Engineer: The starting design is a 67-residue minibinder against a bacterial winged helix-turn-helix transcriptional regulator. How does it sit?

The target sequence is MRTEEVFKALADPNRRKILKLLKQGSLAAGEIAKAFPITKGSLSHHFNVLKAADLIRPERRGQSIVYSLNTTVFEDVAALFMDLFQAEEKKGGINEAPQEEPARDSADGRRVRRRGGDGP

The starting binder is SIRVAREFVRAVYRAETAEELERSLRRILRENPDLSEEERQLHEGLADVLVIAAELPEARRRARAAQ

Analyst: The binder's first helix lies against target Phe81, Met82 and Phe85. Its third covers a hydrophobic patch including target Phe7, Leu10, Phe74, Val77 and Ala78, bordered by charged Arg16, Lys20, Lys23 and Glu75. All structures and outcomes here are computed, with binding judged from predicted interfaces rather than measured.

Engineer: On the binder, take asparagine in place of Asp48, isoleucine in place of Leu50, glutamate in place of Leu56 and histidine in place of Arg60. Asp48 pairs with target Arg16 and Lys20, Leu50 touches Ala78 and Phe81, Leu56 touches Thr71 and Glu75, and Arg60 pairs with Glu75. Is this a better binder?

Analyst: No, it's predicted to be far poorer. The pose shifts and Asn48 hydrogen-bonds to target Leu10's backbone, while Ile50 and His60 lose steady contact. The missing salt bridges and packing probably both matter.

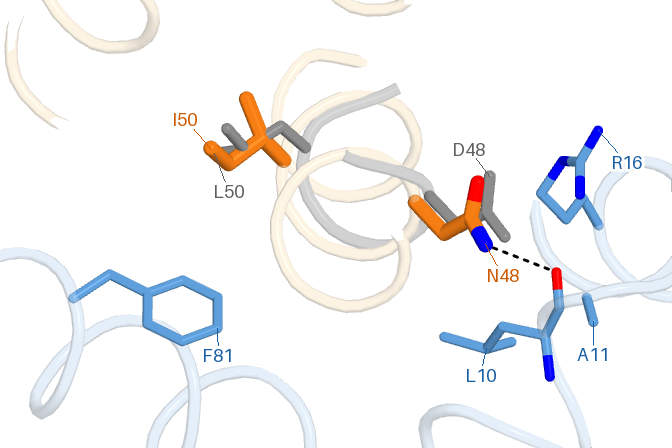
Asparagine in place of Asp48 and isoleucine in place of Leu50 near target Leu10, Arg16 and Phe81, with old side chains gray, new ones orange and target residues blue. Throughout, dashed lines are the polar contacts of just the one model drawn; the text goes by what most predictions agree on, which may be fewer bonds.

Engineer: Try valine in place of Ile2, aspartate in place of Glu44, leucine in place of Gly45 and tryptophan in place of Asp48. Ile2 has no steady partner, Glu44 rests on target Arg16, and Gly45 grazes Leu10 and Arg16. Will the target be bound less tightly?

Analyst: Yes, less tightly, by prediction. Leu45 and Trp48 reach target Leu10 and its surroundings, but the pose moves and binder Gln41 loses its hydrogen bond to Arg16. The added bulk may displace the helix.

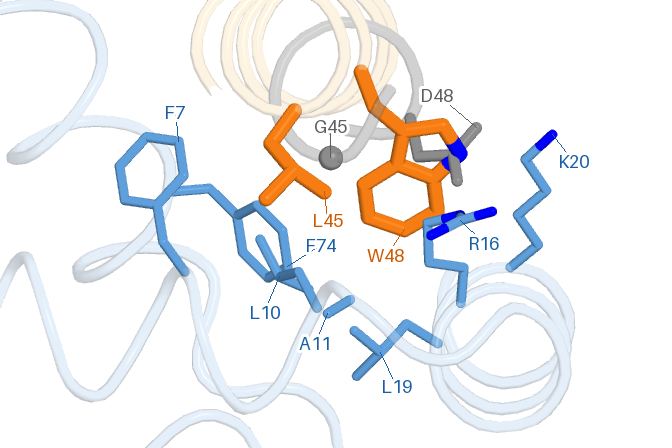
Tryptophan in place of Asp48 and leucine in place of Gly45, near target Phe7, Leu10 and Arg16.

Engineer: What about leucine in place of both Phe8 and Glu44, glutamine in place of Tyr13 and asparagine in place of Leu56? Phe8 touches target Phe81; Tyr13 touches Met82 and hydrogen-bonds to Gln86. How does recognition change?

Analyst: Predicted recognition suffers badly, and no reliable pose emerges. Losing aromatic rings from the first helix may contribute.

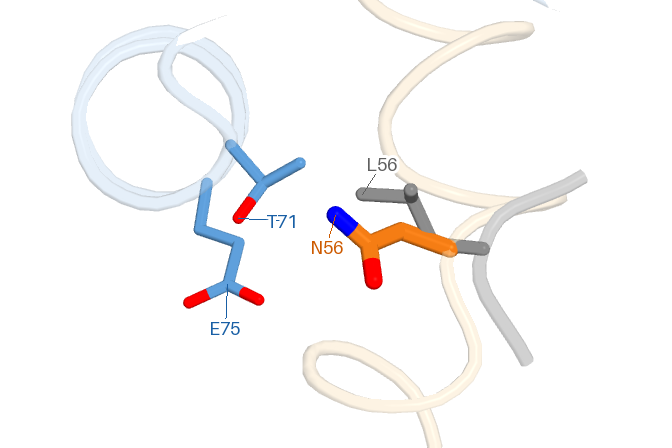
Asparagine in place of Leu56, near target Thr71 and Glu75.

Engineer: Consider phenylalanine in place of Leu42, isoleucine in place of Val49, valine in place of Ile52 and glutamate in place of Leu56. Leu42 touches target Phe7, Val49 sits in the hydrophobic patch, and Ile52 touches Lys23 and Phe74. A better binder?

Analyst: Yes, it's predicted to be better, and becomes the working design. Phe42 stays on target Phe7, Ile49 additionally reaches Val6 and Phe7, and Val52 meets Thr71 and Phe74. Fuller hydrophobic packing may outweigh Asp48 losing its salt bridges and Glu56 sitting near like-charged target Glu75.

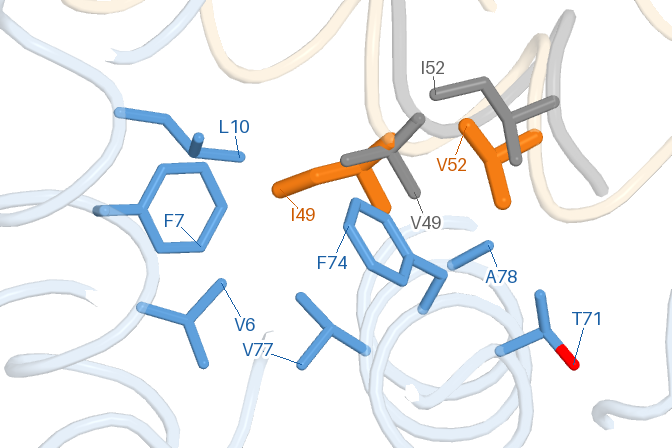
Isoleucine in place of Val49 and valine in place of Ile52, near target Val6, Phe7 and Phe74.

Engineer: From there, take histidine in place of Gln41, threonine in place of Val52, arginine in place of Glu56 and tyrosine in place of Pro57. Gln41 touches target Ala11 besides bonding to Arg16, and Pro57 grazes Glu75. Is binding looser?

Analyst: Yes, much looser in the prediction, although Arg56 forms a salt bridge with target Glu75. His41 lacks the bond to Arg16, and Thr52 puts a polar group against Phe74. Those changes, or losing the proline, may outweigh the new pairing.

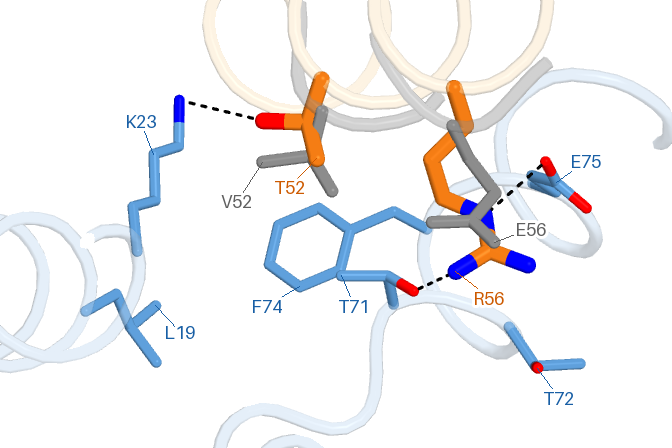
Threonine in place of Val52 and arginine in place of Glu56, near target Lys23, Phe74 and Glu75.

Engineer: How does recognition respond to tryptophan in place of both Glu44 and Ile49, with tyrosine in place of Val51, which only brushes target Lys23?

Analyst: It's predicted to suffer greatly, with no dependable placement. Ile49 is already closely surrounded, so tryptophan probably overfills its space.

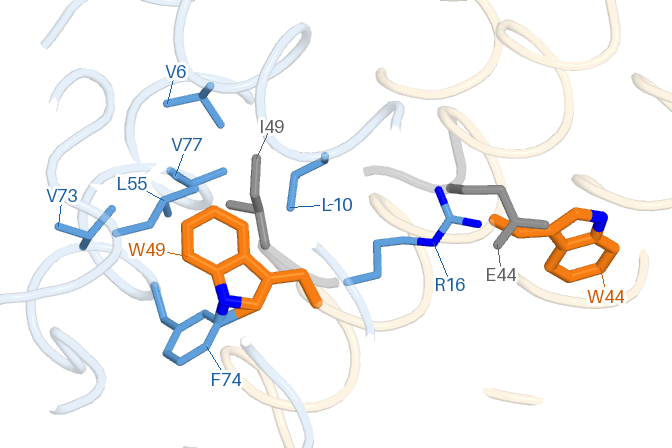
Tryptophan in place of Ile49 and Glu44, near target Leu10, Arg16 and Phe74.

Engineer: Try alanine in place of both Glu22 and Glu55, tyrosine in place of Phe42 and glycine in place of Asp48. Glu22 has no steady partner, Asp48 now touches target Leu19, and Glu55 pairs with Lys23. Does that beat the working design?

Analyst: No, it's predicted to be far poorer, without a credible pose. Alanine cannot keep the salt bridge, and glycine may destabilize the helix.

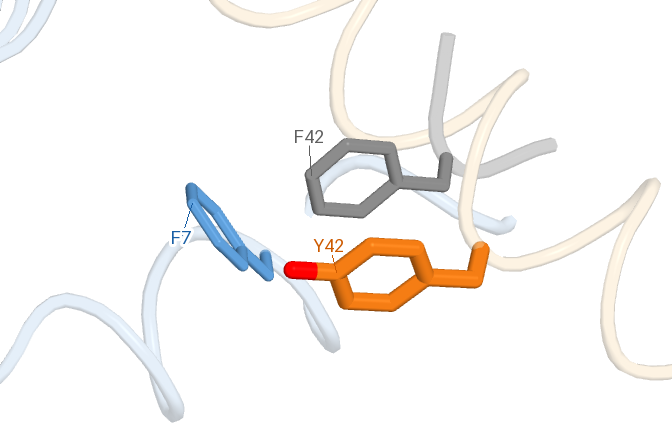
Tyrosine in place of Phe42, beside target Phe7.

Engineer: Take tryptophan in place of Phe8, which now only skims target Phe81, lysine in place of Tyr13, and alanine in place of both Asp48 and Glu55. Will the hold weaken?

Analyst: Yes, the predicted hold is much weaker. Trp8, Lys13 and Ala55 make no steady contact, and binder Val9 leaves target Phe81. The interface seems to loosen on both helices.

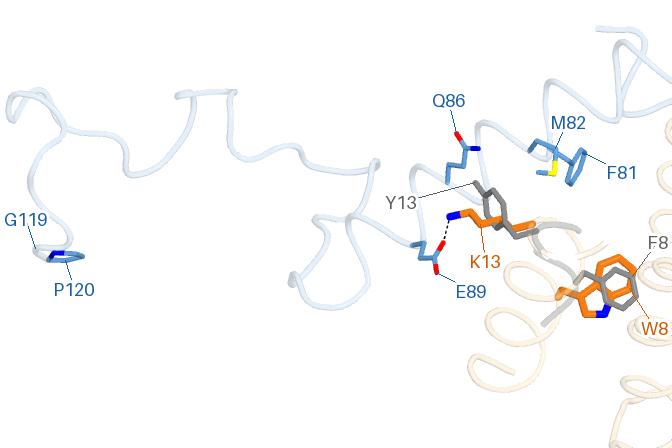
Lysine in place of Tyr13 and tryptophan in place of Phe8, near target Phe81, Met82 and Gln86.

Engineer: What happens to recognition with glutamate in place of Phe42, serine in place of Ile49, leucine in place of Ala53 and aspartate in place of Glu55? Ala53 now rests against target Glu75.

Analyst: It falls sharply in the prediction, leaving the pose uncertain. Glutamate and serine are likely poor partners for the hydrophobic surface around target Phe7.

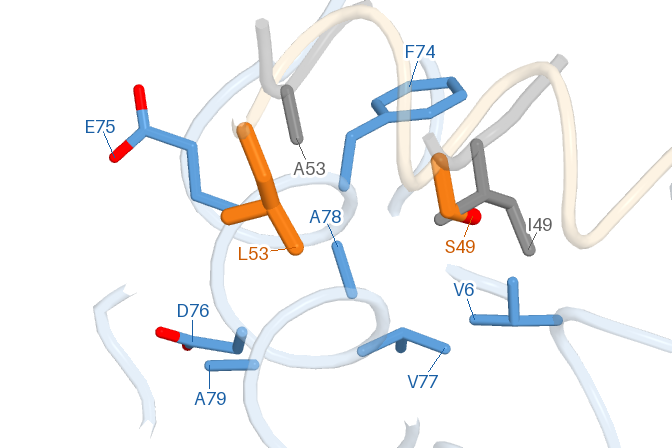
Serine in place of Ile49 and leucine in place of Ala53, overlaid on the earlier pose near target Phe74, Glu75 and Ala78.

Engineer: Is the binder better with phenylalanine in place of Gln41 and isoleucine in place of both Leu50 and Glu55?

Analyst: No, it's predicted to be much poorer and has no convincing pose. These side chains can supply neither the hydrogen bond to target Arg16 nor the salt bridge to Lys23, which may explain it.

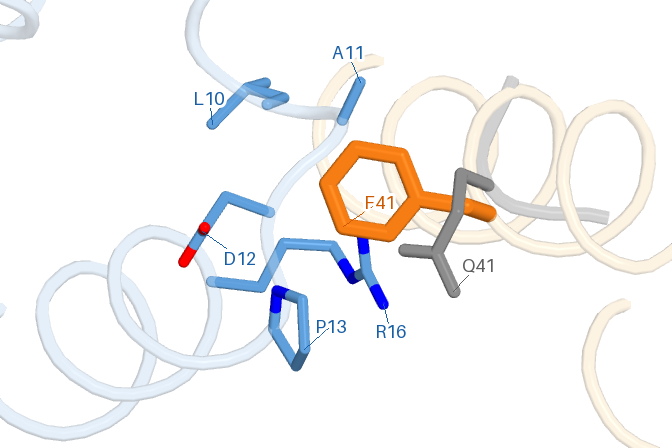
Phenylalanine in place of Gln41, overlaid on the earlier pose near target Ala11 and Arg16.

Engineer: Try methionine in place of Phe8, lysine in place of Arg26, phenylalanine in place of Gln41 and tyrosine in place of Phe42. Arg26 lies near like-charged target Lys20. Is the target held less tightly?

Analyst: Yes, far less tightly by prediction, with no trustworthy arrangement. Neighboring rings at 41 and 42 might crowd target Phe7 and Ala11, though neither replacement is isolated.

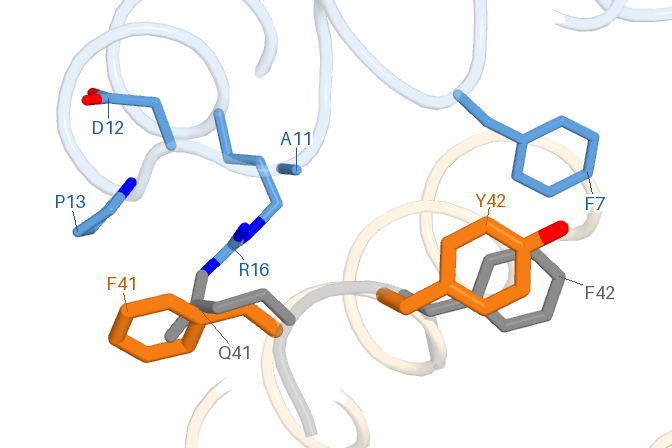
Phenylalanine in place of Gln41 and tyrosine in place of Phe42, overlaid on the earlier pose near target Phe7 and Ala11.

Engineer: How is recognition affected by isoleucine in place of Val9, leucine in place of Ala53 and lysine in place of Glu55? Val9 nestles among target Phe81, Met82 and Phe85.

Analyst: Predicted recognition suffers heavily, and the pose is unresolved. Lys55 would face target Lys23 with the same charge, and Leu53 may be too large for its spot.

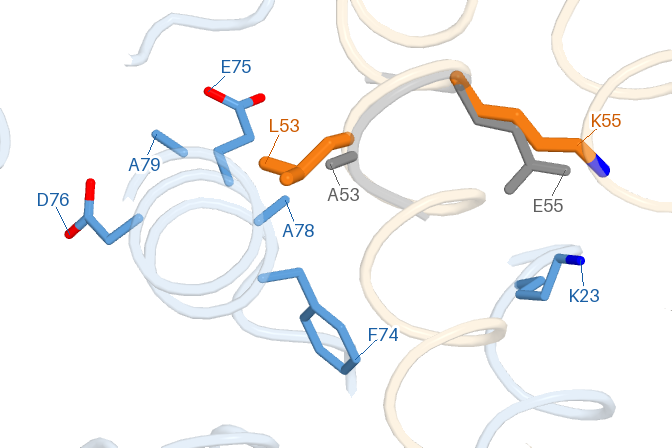
Leucine in place of Ala53 and lysine in place of Glu55, overlaid on the earlier pose near target Lys23 and Glu75.

Engineer: Take asparagine in place of Gln41, valine in place of Ile49 and isoleucine in place of Val52, which touches target Thr71 and Phe74. A better binder?

Analyst: No, they're predicted to be on par, so the working design stays. Asn41 loses the bond to target Arg16 and Val49 covers less of the patch, while Ile52 reaches Lys23 and Leu69. That may compensate, and the bond looks dispensable here.

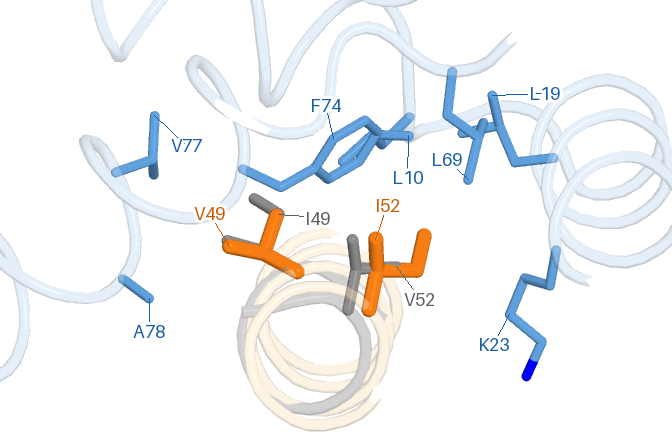
Valine in place of Ile49 and isoleucine in place of Val52, near target Lys23, Leu69 and Phe74.

Engineer: Consider asparagine in place of Ala5, which touches target Phe81 and Phe85, leucine in place of Tyr13 and lysine in place of Glu55. Does binding weaken?

Analyst: Yes, predicted binding weakens greatly, and no firm pose appears. Leucine cannot hydrogen-bond to target Gln86, and the charge reversal at 55 is again a suspect.

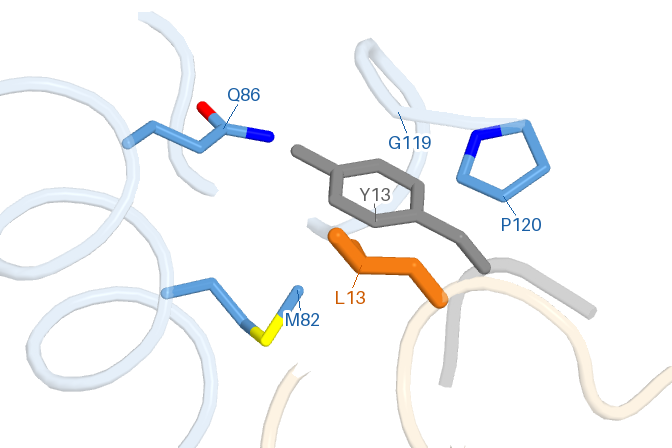
Leucine in place of Tyr13, overlaid on the earlier pose near target Met82 and Gln86.

Engineer: And recognition with lysine in place of Tyr13, phenylalanine in place of Leu25, leucine in place of Phe42 and glutamate in place of Val52? Leu25 has no steady target contact.

Analyst: It's predicted to suffer severely, without a reliable placement. Charges at 13 and 52 probably suit target Met82 and Phe74 poorly.

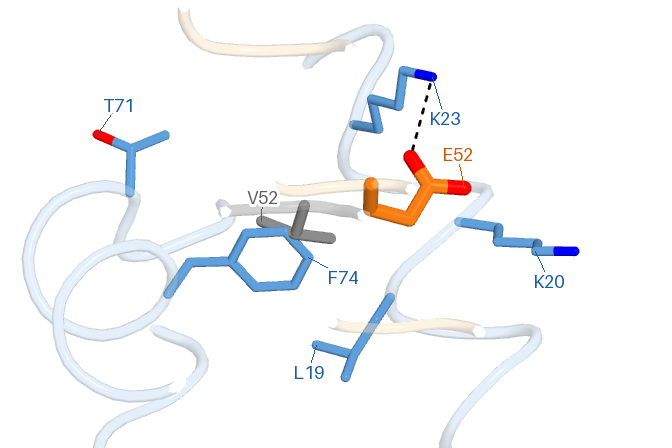
Glutamate in place of Val52, near target Lys23, Thr71 and Phe74.

Engineer: Is the binder better with aspartate in place of both Glu22 and Glu56, and glutamate in place of Arg26? Glu56 lies against target Thr71 and Glu75.

Analyst: No, it's predicted to be far poorer, with no settled pose. The contacts don't explain this, since Glu26 should suit target Lys20. Aspartate's low helix propensity might contribute.

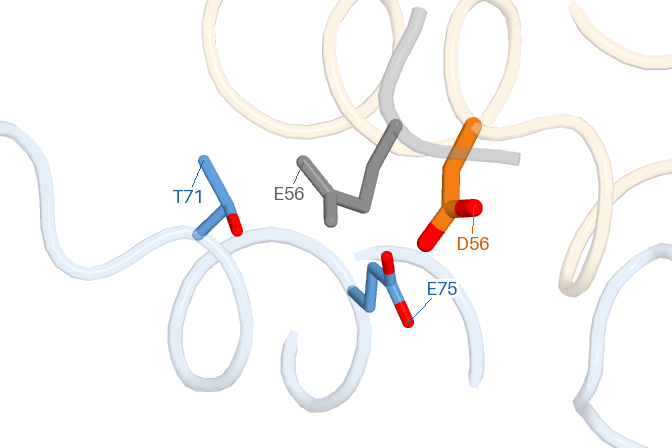
Aspartate in place of Glu56, overlaid on the earlier pose near target Thr71 and Glu75.

Engineer: Try methionine in place of Ile2, leucine in place of Glu44 and glutamine in place of Glu56. Ile2 lacks a steady partner, and Glu44 rests on target Arg16. Will the target be bound less tightly?

Analyst: No, much more tightly according to the prediction, so this becomes the working design. Met2 reaches target Phe85, Leu44 lies on Arg16, and Gln56 keeps Thr71 and Glu75 without the like charge, though binder Ala5 leaves Phe81. Extra packing and reduced repulsion plausibly help, but the credit can't be divided.

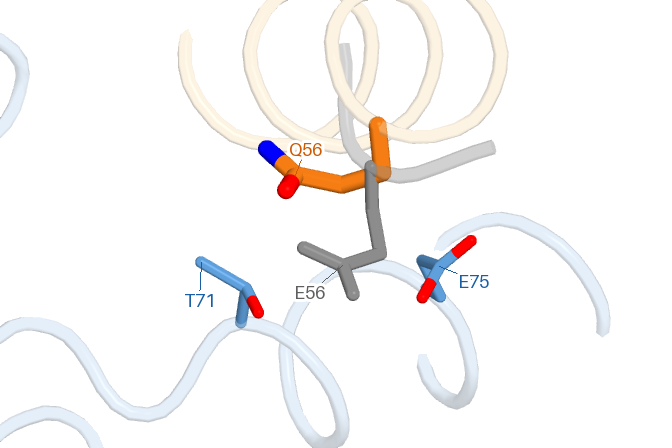
Glutamine in place of Glu56, near target Thr71 and Glu75.

Engineer: Which design is best overall?

Analyst: That one, predicted to bind far better than the start. It carries Met2, Phe42, Leu44, Ile49, Val52 and Gln56.

Its sequence is SMRVAREFVRAVYRAETAEELERSLRRILRENPDLSEEERQFHLGLADILVVAAEQPEARRRARAAQ

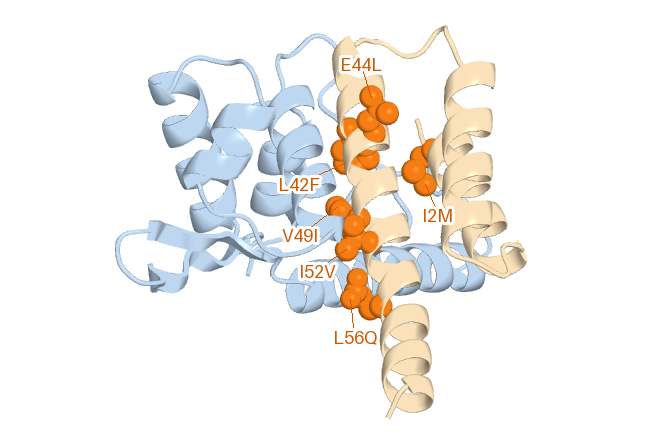
The whole final complex, target pale blue and binder pale orange, with side chains that differ from the start as orange spheres.

Engineer: What does this target want from a binder?

Analyst: The predictions favor hydrophobic coverage from two helices. On the first, Met2 and Val9 meet target Phe85, while Val9, Val12 and Tyr13 cover Met82. On the third, Phe42 and Leu46 meet target Phe7, Leu50 touches Ala78, and valine or isoleucine at 49 and 52 fits the patch around Val77 and Phe74.

At the rim, they favor Glu55 opposite target Lys23, Arg60 and neutral Gln56 by Glu75, and Gln41 and Leu44 along Arg16. They disfavor designs with very bulky or polar residues at 49, polar ones at 52, leucine at 53, or no Tyr13 or Glu55. Replacements always come in groups here, so each single-position preference remains an inference.